# Shaping an antibody against general transcription factor IIH subunit 5

A surface that mixes oily and charged side chains poses a double problem: a partner has to shield the nonpolar groups from water while compensating any polar groups it buries. The largely helical site considered here, on general transcription factor IIH subunit 5 from Boreoeutheria, is such a surface.

Target sequence: MVNVLKGVLIECDPAMKQFLLYLDESNALGKKFIIQDIDDTHVFVIAELVNVLQERVGELMDQNAFSLTQK

Starting antibody Fv: VH: EVQLVQSGAEVKKPGESLKISCKGSGYTFTTYFIGWVRQMPGKGLEWMGIIFPAFSWIRYSPSFQGQVTISADKSISTAYLQWSSLKASDTAMYYCARWNVKNGRTAFDIWGQGTMVTVSS VL: DIQMTQSPSTLSASVGDRVTITCRASQSIDDKLAWYQQRPGKAPKLLIYKVSNLESGVPSRFSGSGSGTEFTLTISSLQPDDFATYYCQHHHSSGSGITFGQGTKVEIK

The predicted pose of the binder on its target:
């Protein structure tokens, strides 16, 4: 059976990339959200989880500026 | 060449404050977590907490919440562990270690040499 | 929260022996389990991550296996440098986050 996963390419700085990897490995959203780790500044994420991820990251972060850049 | 170098041994009295340091080199300091681990004399390893220096994001072990302060100065690639008022029971070896999540590793892959803290009256 | 219990606490062995150390979780866990070696007077050193993956530079006589609640570290033929204390460690997304076993000391017989 072939399942179609819709993904969003996220562009972020290397620090945010490592933080997202931490969240994925720690099951911070209760399930895996990374489809593909691409490079130091890009990761492919399950589309349905992008808004939840941004909200969760915002809850976990101090006042540091950050953004997830969708491509 | 990746290294974590800790500040030297400390001999203190109860009630004194202390801040020990852990300087990272040979890698991009701000893109990895740094953890602190206590080892009391003759005992095992105890995780105290971790910090992500880029965002000053800190997670403490419940056993150490409110007992110590973890911080970092990313401009000099240095993490810190500090006490406002030391107790004799704080006598221990303290390690810093780099937490690595790449390729599902989720482990402390690089360790500092340790800082011995002796608190006695 | 999850407790990690190692057995035995102390093990006496001779050079050339096969040594097996067990790490048992209080409930079923995923594969985020690592093993560390601490030689006397030295900092810990990562041996194995994700249950069975050898860290770069670790001799092939070390191996890890297990799943669920029981994990093992095996040294196929003990060498003089292997007399040390070994710790398992698990990273869990809830509770305390990172938990070490209490350690297993491997001593010369």
């Amino acid at each position: 059976m072939v399942n179609v996963l819709k993904g969003v390419l996220i562009e972020c700085d290397p620090a945010m990339k490592q933080f997202l990897l931490y969240l994925d490995e720690s099951n911070a959203l209760g399930k895996k959200f990374i489809i593909q780790d691409i490079d130091d500044t890009h990761v492919f994420v399950i589309a349905e989880l992008v808004n939840v991820l941004q909200e969760r990251v915002g809850e976990l972060m101090d006042q540091n500026a950050f953004s997830l850049t969708q491509k | 060449e990746v290294q974590l170098v800790q500040s030297g041994a400390e001999v203190k009295k109860p009630g004194e404050s202390l801040k020990i340091s852990c300087k990272g080199s040979g890698y991009t300091f701000t893109t990895y977590f740094i953890g602190w681990v206590r080892q009391m004399p003759g005992k095992g390893l105890e995780w105290m907490g971790i910090i992500f220096p880029a965002f000053s994001w800190i997670r403490y072990s419940p056993s150490f919440q409110g007992q110590v302060t973890i911080s970092a100065d990313k401009s000099i690639s240095t993490a810190y562990l500090q006490w406002s008022s030391l107790k004799a029971s704080d006598t221990a070896m303290y390690y810093c270690a780099r937490w690595n999540v790449k390729n599902g590793r989720t482990a402390f892959d690089i360790w500092g040499q340790g800082t011995m803290v002796t608190v006695s009256s | 929260d999850i407790q990690m219990t190692q057995s035995p606490s102390t093990l006496s062995a001779s050079v050339g022996d096969r040594v097996t150390i067990t790490c048992r979780a209080s409930q079923s866990i995923d594969d985020k389990l690592a093993w560390y070696q601490q030689r006397p007077g030295k900092a810990p050193k990562l041996l194995i991550y994700k249950v069975s993956n050898l860290e770069s530079g670790v001799p092939s006589r070390f191996s890890g296996s297990g799943s669920g609640t029981e994990f093992t570290l095996t040294i196929s033929s003990l060498q003089p440098d292997d007399f040390a204390t070994y710790y398992c460690q698990h990273h869990h997304s809830s509770g305390s986050g990172i938990t070490f076993g209490q350690g297993t000391k491997v001593e010369i017989k």

All structures and outcomes here are computed predictions, untested by experiment. Antibody residues are marked heavy or light and numbered sequentially along each chain; unmarked residues belong to the target. Each step modifies the working design, the best so far, and its swaps carry forward only where stated.

## 1. Heavy p.Arg59Val

The swap replaces a long, positive side chain in CDR-H2 with a short, nonpolar one. The starting design has no reliable pose, so the arginine's partners are unknown.

After heavy p.Arg59Val, the predicted affinity for the target is about the same. The pose remains uncertain, leaving no contacts to interpret, and the starting design stays.

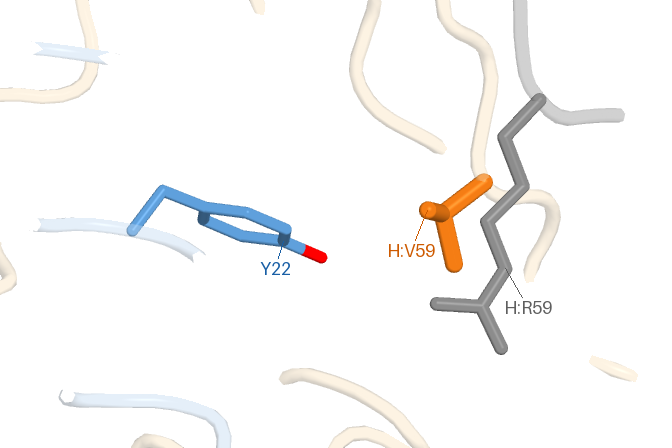
Heavy p.Arg59Val with target Tyr22, showing the old side chain in gray, the new one in orange and the target in blue. Dashes in these pictures mark polar contacts in a single prediction; some don't hold up in repeat predictions, and the text doesn't count them.

## 2. Heavy p.Thr31Leu

A small, polar CDR-H1 residue, its contacts likewise unknown, becomes larger and hydrophobic.

Basically, heavy p.Thr31Leu pushes predicted binding upward, and the swap is kept. The complex now has a credible pose, with the leucine against Pro14, Ala15 and Gln18. It probably supplies a nonpolar cover for the start of this helix.

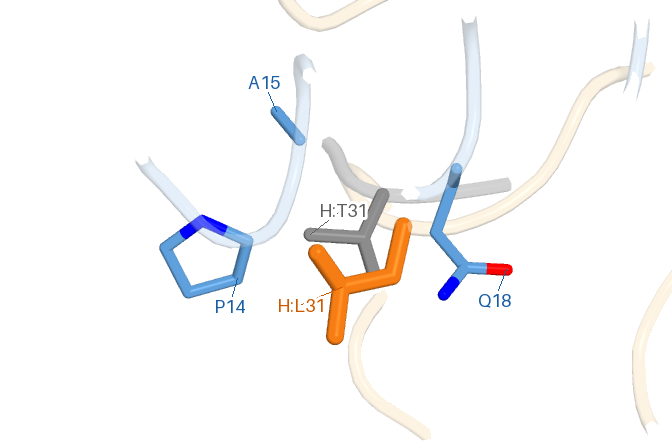
Heavy p.Thr31Leu with target Pro14, Ala15 and Gln18.

## 3. Heavy p.Phe33Trp

This swap enlarges a CDR-H1 ring that rests against Phe19 and Tyr22.

Judged against the working design, the variant's modelled hold on the target is far looser. No dependable pose remains. The space beside the target's aromatic rings may fit a phenyl group but not the bulkier indole.

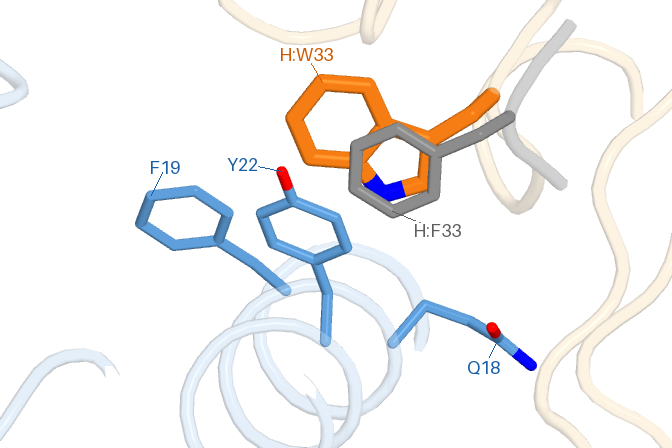
Heavy p.Phe33Trp with target Gln18, Phe19 and Tyr22.

## 4. Heavy p.Gly104Asn, light p.Ser94Asp and light p.Gly95Ser

These swaps fall in CDR-H3 and CDR-L3, at residues that make no lasting contact with the target.

The bottom line on this trio is greatly improved predicted binding, and all three join the working design. Light Asp94 only grazes Ser26 and Asn27, while the other two still lack steady partners.

Nearby, light His91 trades its contact with Ser26 for a hydrogen bond to Glu25, and light Ser93 leaves Asn27. Light Asp31 comes close to Glu25 despite their like charges. Replacing flexible glycines may settle the loops into a useful shape, but no single swap can be credited.

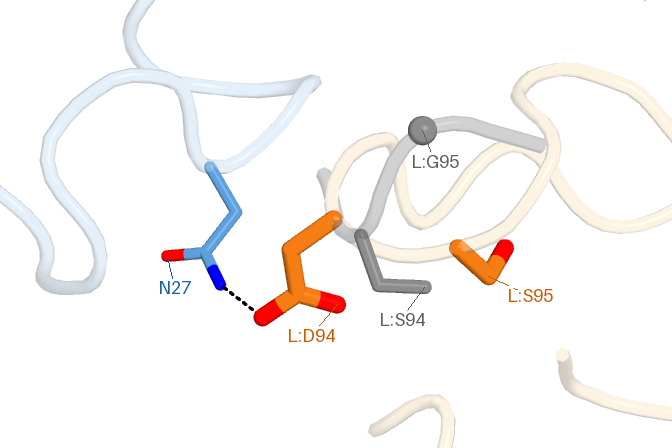
Light p.Ser94Asp and light p.Gly95Ser with target Asn27.

## 5. Heavy p.Leu31Ile, heavy p.Ile58Leu and light p.Lys50Arg

Heavy Leu31 covers Pro14 and Ala15, heavy Ile58 has no regular partner, and light Lys50 in CDR-L2 forms a salt bridge with Glu25.

With these swaps, the antibody is predicted to be a much poorer binder than the working design. Heavy Ile31 meets Pro14, Ala15 and Gln18, and heavy Leu58 remains unengaged. Light Arg50 fails to keep the salt bridge, and light Lys32 and light His91 lose their hydrogen bonds to Glu25. That polar network's collapse is a plausible cause: conserving a charge need not conserve its geometry.

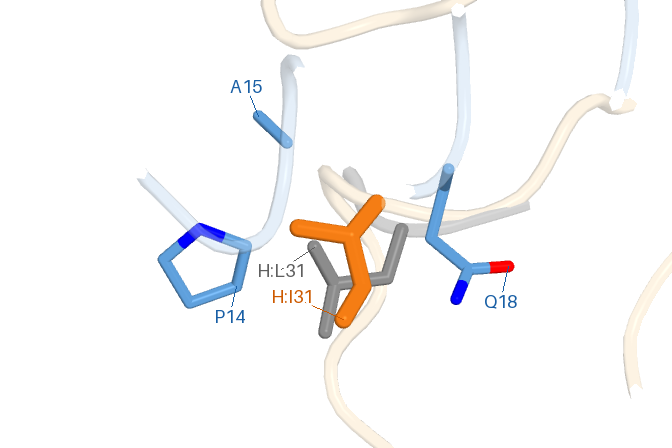
Heavy p.Leu31Ile with target Pro14, Ala15 and Gln18.

## 6. Heavy p.Lys102Gly, light p.Lys32Gln and light p.Ser93Ala

Heavy Lys102 brushes Gln18. Light Lys32 in CDR-L1 hydrogen-bonds to the backbone of Glu25, and light Ser93 to that of Ser26.

Under this variant, interaction with the target is expected to be strongly disfavoured. Light Gln32 hydrogen-bonds to Glu25, but light Ala93 lies against Ser26 and Asn27 without the serine's bonds. Heavy Gly102 loses touch, heavy Val101 leaves Leu21, and heavy Thr106 leaves Glu25. Lost backbone bonds and a more mobile CDR-H3 may both contribute.

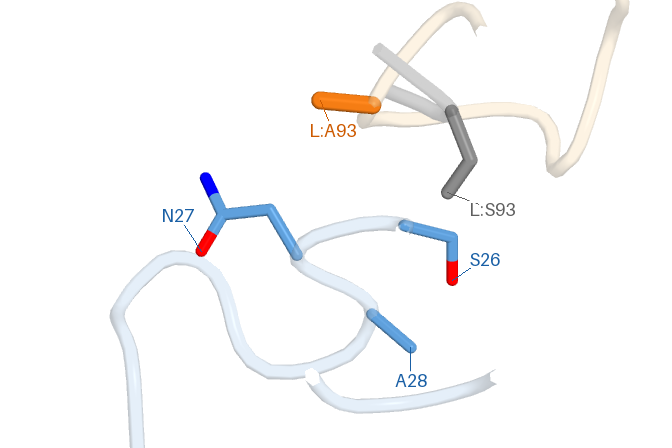
Light p.Ser93Ala with target Ser26, Asn27 and Ala28.

## 7. Heavy p.Ile50Leu, heavy p.Phe52Pro and heavy p.Ser56Tyr

In CDR-H2, heavy Ile50 skims Tyr22, heavy Phe52 lies across Ala15, Gln18 and Phe19, and heavy Ser56 has no steady partner.

After these swaps, the computed affinity is far lower. Heavy Leu50 sits against Tyr22 and heavy Tyr56 just reaches Met61, but heavy Pro52 retains none of the ring's contacts. Losing that aromatic cover is the likeliest explanation, though the step does not isolate it.

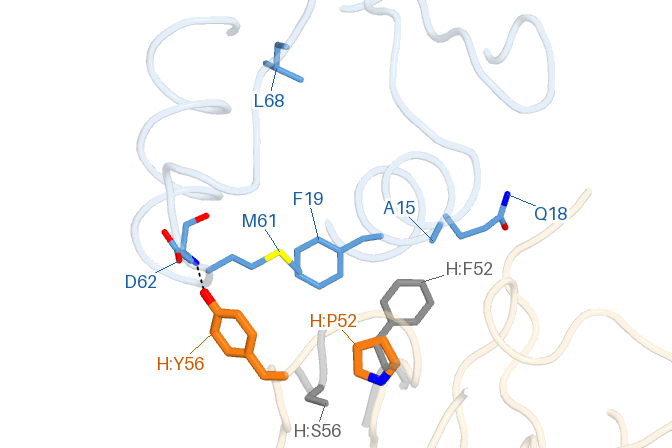
Heavy p.Phe52Pro and heavy p.Ser56Tyr with target Ala15, Gln18, Phe19, Met61, Asp62 and Leu68.

## 8. Heavy p.Trp57Phe, heavy p.Lys102Arg and light p.Gly97Ile

Heavy Trp57 nestles against Phe19, Tyr22 and Leu60. Heavy Lys102 lightly touches Gln18, and light Gly97 makes no persistent contact.

In essence, the swaps push predicted binding downward. Heavy Phe57 keeps the same partners, heavy Arg102 gains a salt bridge with Asp40, and light Ile97 stays unengaged. However, light Lys50 loses its bridge to Glu25 and heavy Val101 leaves Leu21. The new ion pair apparently does not repay these losses.

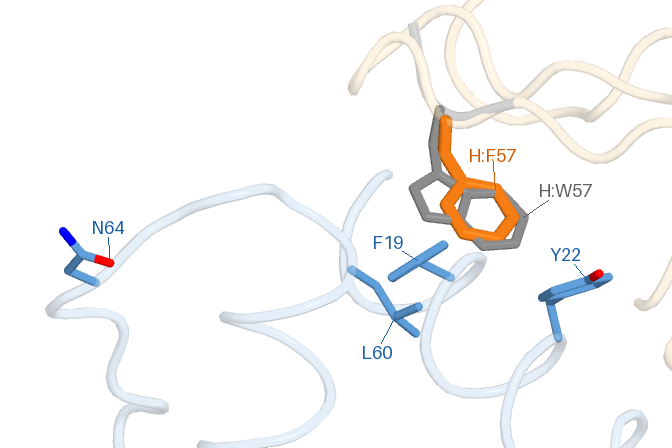
Heavy p.Trp57Phe with target Phe19, Tyr22, Leu60 and Asn64.

## 9. Heavy p.Leu31Ser, heavy p.Phe52Val and light p.Ser93Thr

Heavy Leu31 and heavy Phe52 together cover Pro14, Ala15, Gln18 and Phe19, while light Ser93 bonds to the Ser26 backbone.

Compared with the working design, this variant's predicted hold is much looser. It cannot be placed reliably on the target. Shrinking adjacent hydrophobic side chains probably uncovers the helix, although the threonine's extra methyl group could also matter.

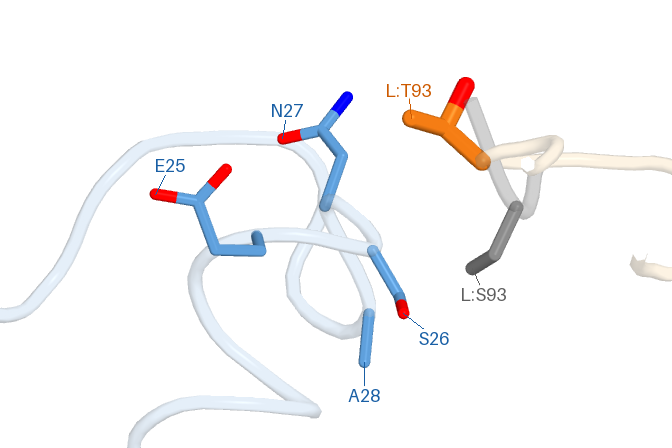
Light p.Ser93Thr with target Glu25, Ser26, Asn27 and Ala28.

## 10. Heavy p.Phe52Arg

Here the ring spanning Ala15, Gln18 and Phe19 is the only thing changed, giving way to a flexible cation.

The net result of heavy p.Phe52Arg is far poorer predicted binding, with no trustworthy pose. Burying a charge on this uncharged patch is probably costly. Together with the proline and valine variants, the result suggests a need for a broad, nonpolar face.

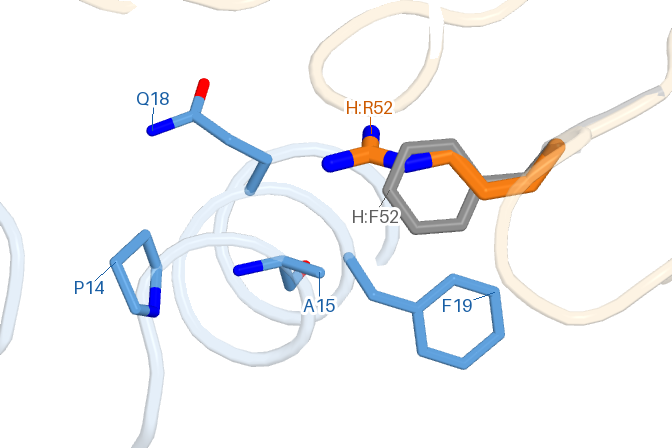
Heavy p.Phe52Arg, laid onto the earlier design's pose, with target Pro14, Ala15, Gln18 and Phe19.

## 11. Heavy p.Phe55Ile, light p.His91Tyr and light p.Asp94Ser

Heavy Phe55 contacts Ala15, Met16, Phe19 and Met61. Light His91 hydrogen-bonds to Glu25, and light Asp94 grazes Ser26 and Asn27.

With these swaps, the antibody is expected to bind far less well than the working design. Its placement becomes uncertain, so contacts cannot show why. Losing the flat ring or crowding Glu25 could each be responsible.

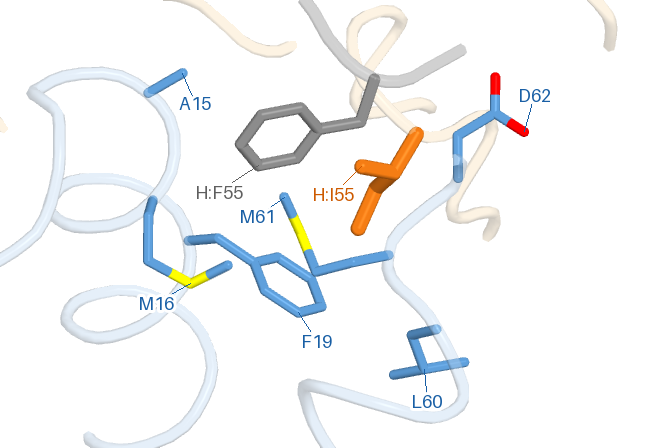
Heavy p.Phe55Ile with target Ala15, Met16, Phe19, Leu60, Met61 and Asp62.

## 12. Heavy p.Trp57Phe, heavy p.Lys102Gly and light p.Asp94Ala

Heavy Trp57 meets Phe19, Tyr22 and Leu60. Heavy Lys102 has marginal contact with Gln18, as does light Asp94 with Ser26 and Asn27.

In this variant, the interaction is predicted to be heavily disfavoured. Heavy Phe57 again keeps its partners, heavy Gly102 skims Leu21, and light Ala94 disengages. Heavy Val101 replaces heavy Thr106 against Glu25, and the light Lys50 salt bridge disappears. As in steps 5 and 8, that broken bridge may contribute.

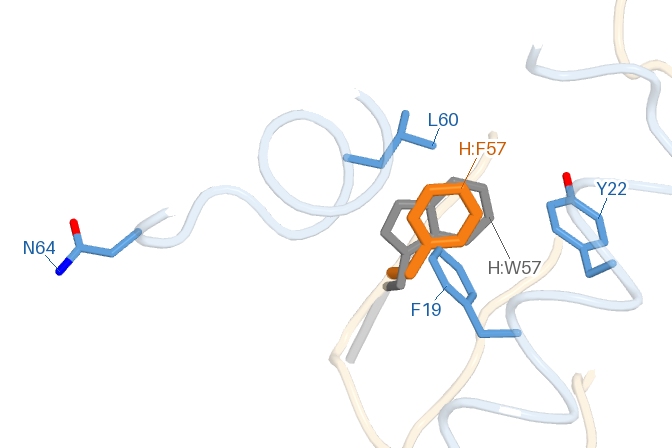
Heavy p.Trp57Phe with target Phe19, Tyr22, Leu60 and Asn64.

## 13. Heavy p.Lys102Val, heavy p.Thr106Arg and light p.Lys32Tyr

Heavy Lys102 brushes Gln18, heavy Thr106 leans on Glu25, and light Lys32 bonds to that glutamate's backbone.

After these swaps, the modelled affinity is much lower, and no pose is convincing. Arginine might complement the acid in principle, but bulky newcomers from both chains may crowd it. The individual effects remain unresolved.

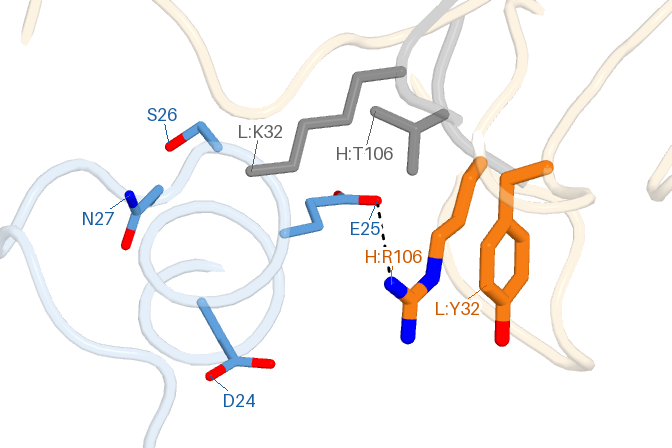
Heavy p.Thr106Arg and light p.Lys32Tyr with target Asp24, Glu25, Ser26 and Asn27.

## 14. Heavy p.Phe33Tyr, heavy p.Ile58Met and heavy p.Thr106Pro

Heavy Phe33 adjoins Phe19 and Tyr22, heavy Ile58 has no stable contact, and heavy Thr106 rests on Glu25.

Basically, this set pushes predicted binding sharply downward, leaving the pose unsettled. Step 3 suggests that heavy position 33 has little spare room, perhaps not even for a hydroxyl, but proline could also distort CDR-H3.

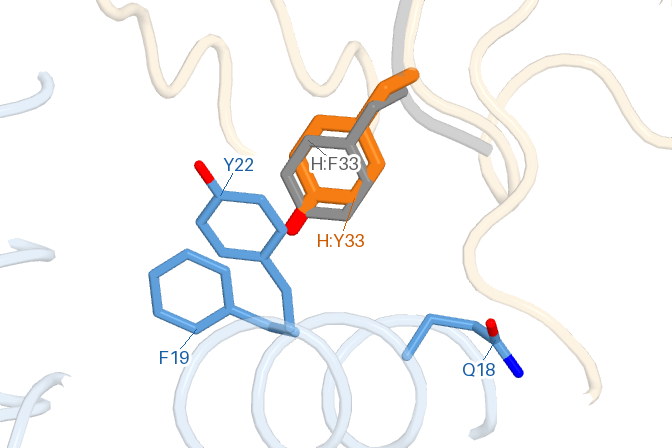
Heavy p.Phe33Tyr with target Gln18, Phe19 and Tyr22.

## 15. Heavy p.Phe55Tyr, heavy p.Ser56Tyr and heavy p.Thr106His

Heavy Phe55 sits among Ala15, Met16, Phe19 and Met61, heavy Ser56 lacks a steady partner, and heavy Thr106 touches Glu25.

Judged against the working design, the variant's predicted hold is firmer, and all three swaps are kept. Heavy Tyr55 preserves the ring's contacts and adds hydrogen bonds to Asp13 and the Met16 backbone. Heavy Tyr56 reaches Leu68, heavy His106 stays against Glu25, and heavy Val101 gains Gln18. Adding polar bonds while extending the packing plausibly explains the gain, though the credit belongs to the set.

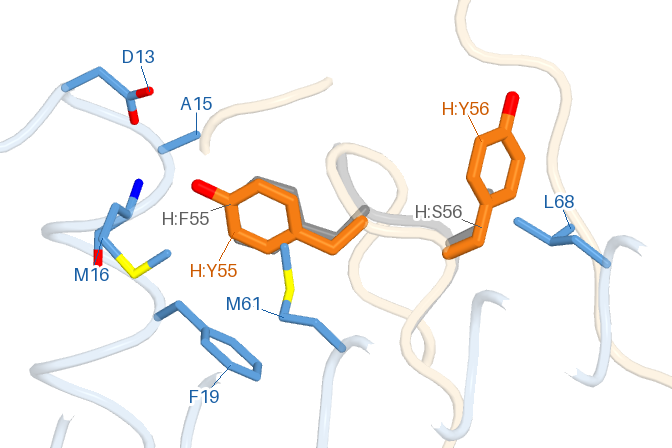
Heavy p.Phe55Tyr and heavy p.Ser56Tyr with target Asp13, Ala15, Met16, Phe19, Met61 and Leu68.

## What this target asks of a binder

The best design combines the swaps of steps 2, 4 and 15. It has a confidently modelled interface and is predicted to bind far better than the start.

Final design: VH: EVQLVQSGAEVKKPGESLKISCKGSGYTFTLYFIGWVRQMPGKGLEWMGIIFPAYYWIRYSPSFQGQVTISADKSISTAYLQWSSLKASDTAMYYCARWNVKNNRHAFDIWGQGTMVTVSS VL: DIQMTQSPSTLSASVGDRVTITCRASQSIDDKLAWYQQRPGKAPKLLIYKVSNLESGVPSRFSGSGSGTEFTLTISSLQPDDFATYYCQHHHSDSSGITFGQGTKVEIK

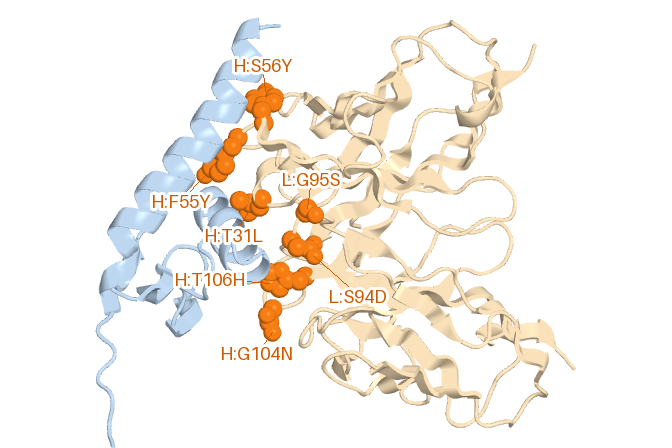
The whole final complex, with the target pale blue, the binder pale orange and side chains that differ from the start as orange spheres.

The predictions favour a hydrophobic, largely aromatic heavy-chain surface over the helix from Pro14 to Tyr22. Heavy Leu31 covers its start, heavy Phe33, heavy Phe52 and heavy Trp57 gather around Phe19, and heavy Val101 meets Gln18, Leu21 and Tyr22. Heavy Tyr55 offers both a ring and a hydroxyl for Asp13, while heavy Tyr56 extends the surface to Leu68.

Around Glu25 they favour cations and hydrogen-bonding groups: light Lys50, light Lys32 and light His91, with heavy His106 alongside and a small light Ser93 against Ser26. Heavy Asn104, light Asp94 and light Ser95 are worth keeping as a group despite making little direct contact.

They argue against enlarging heavy Phe33 or putting arginine in place of heavy Phe52. Less directly, since those swaps come in groups, they also discourage stripping rings from CDR-H2 and disturbing the Glu25 network, even through substitutions that look conservative.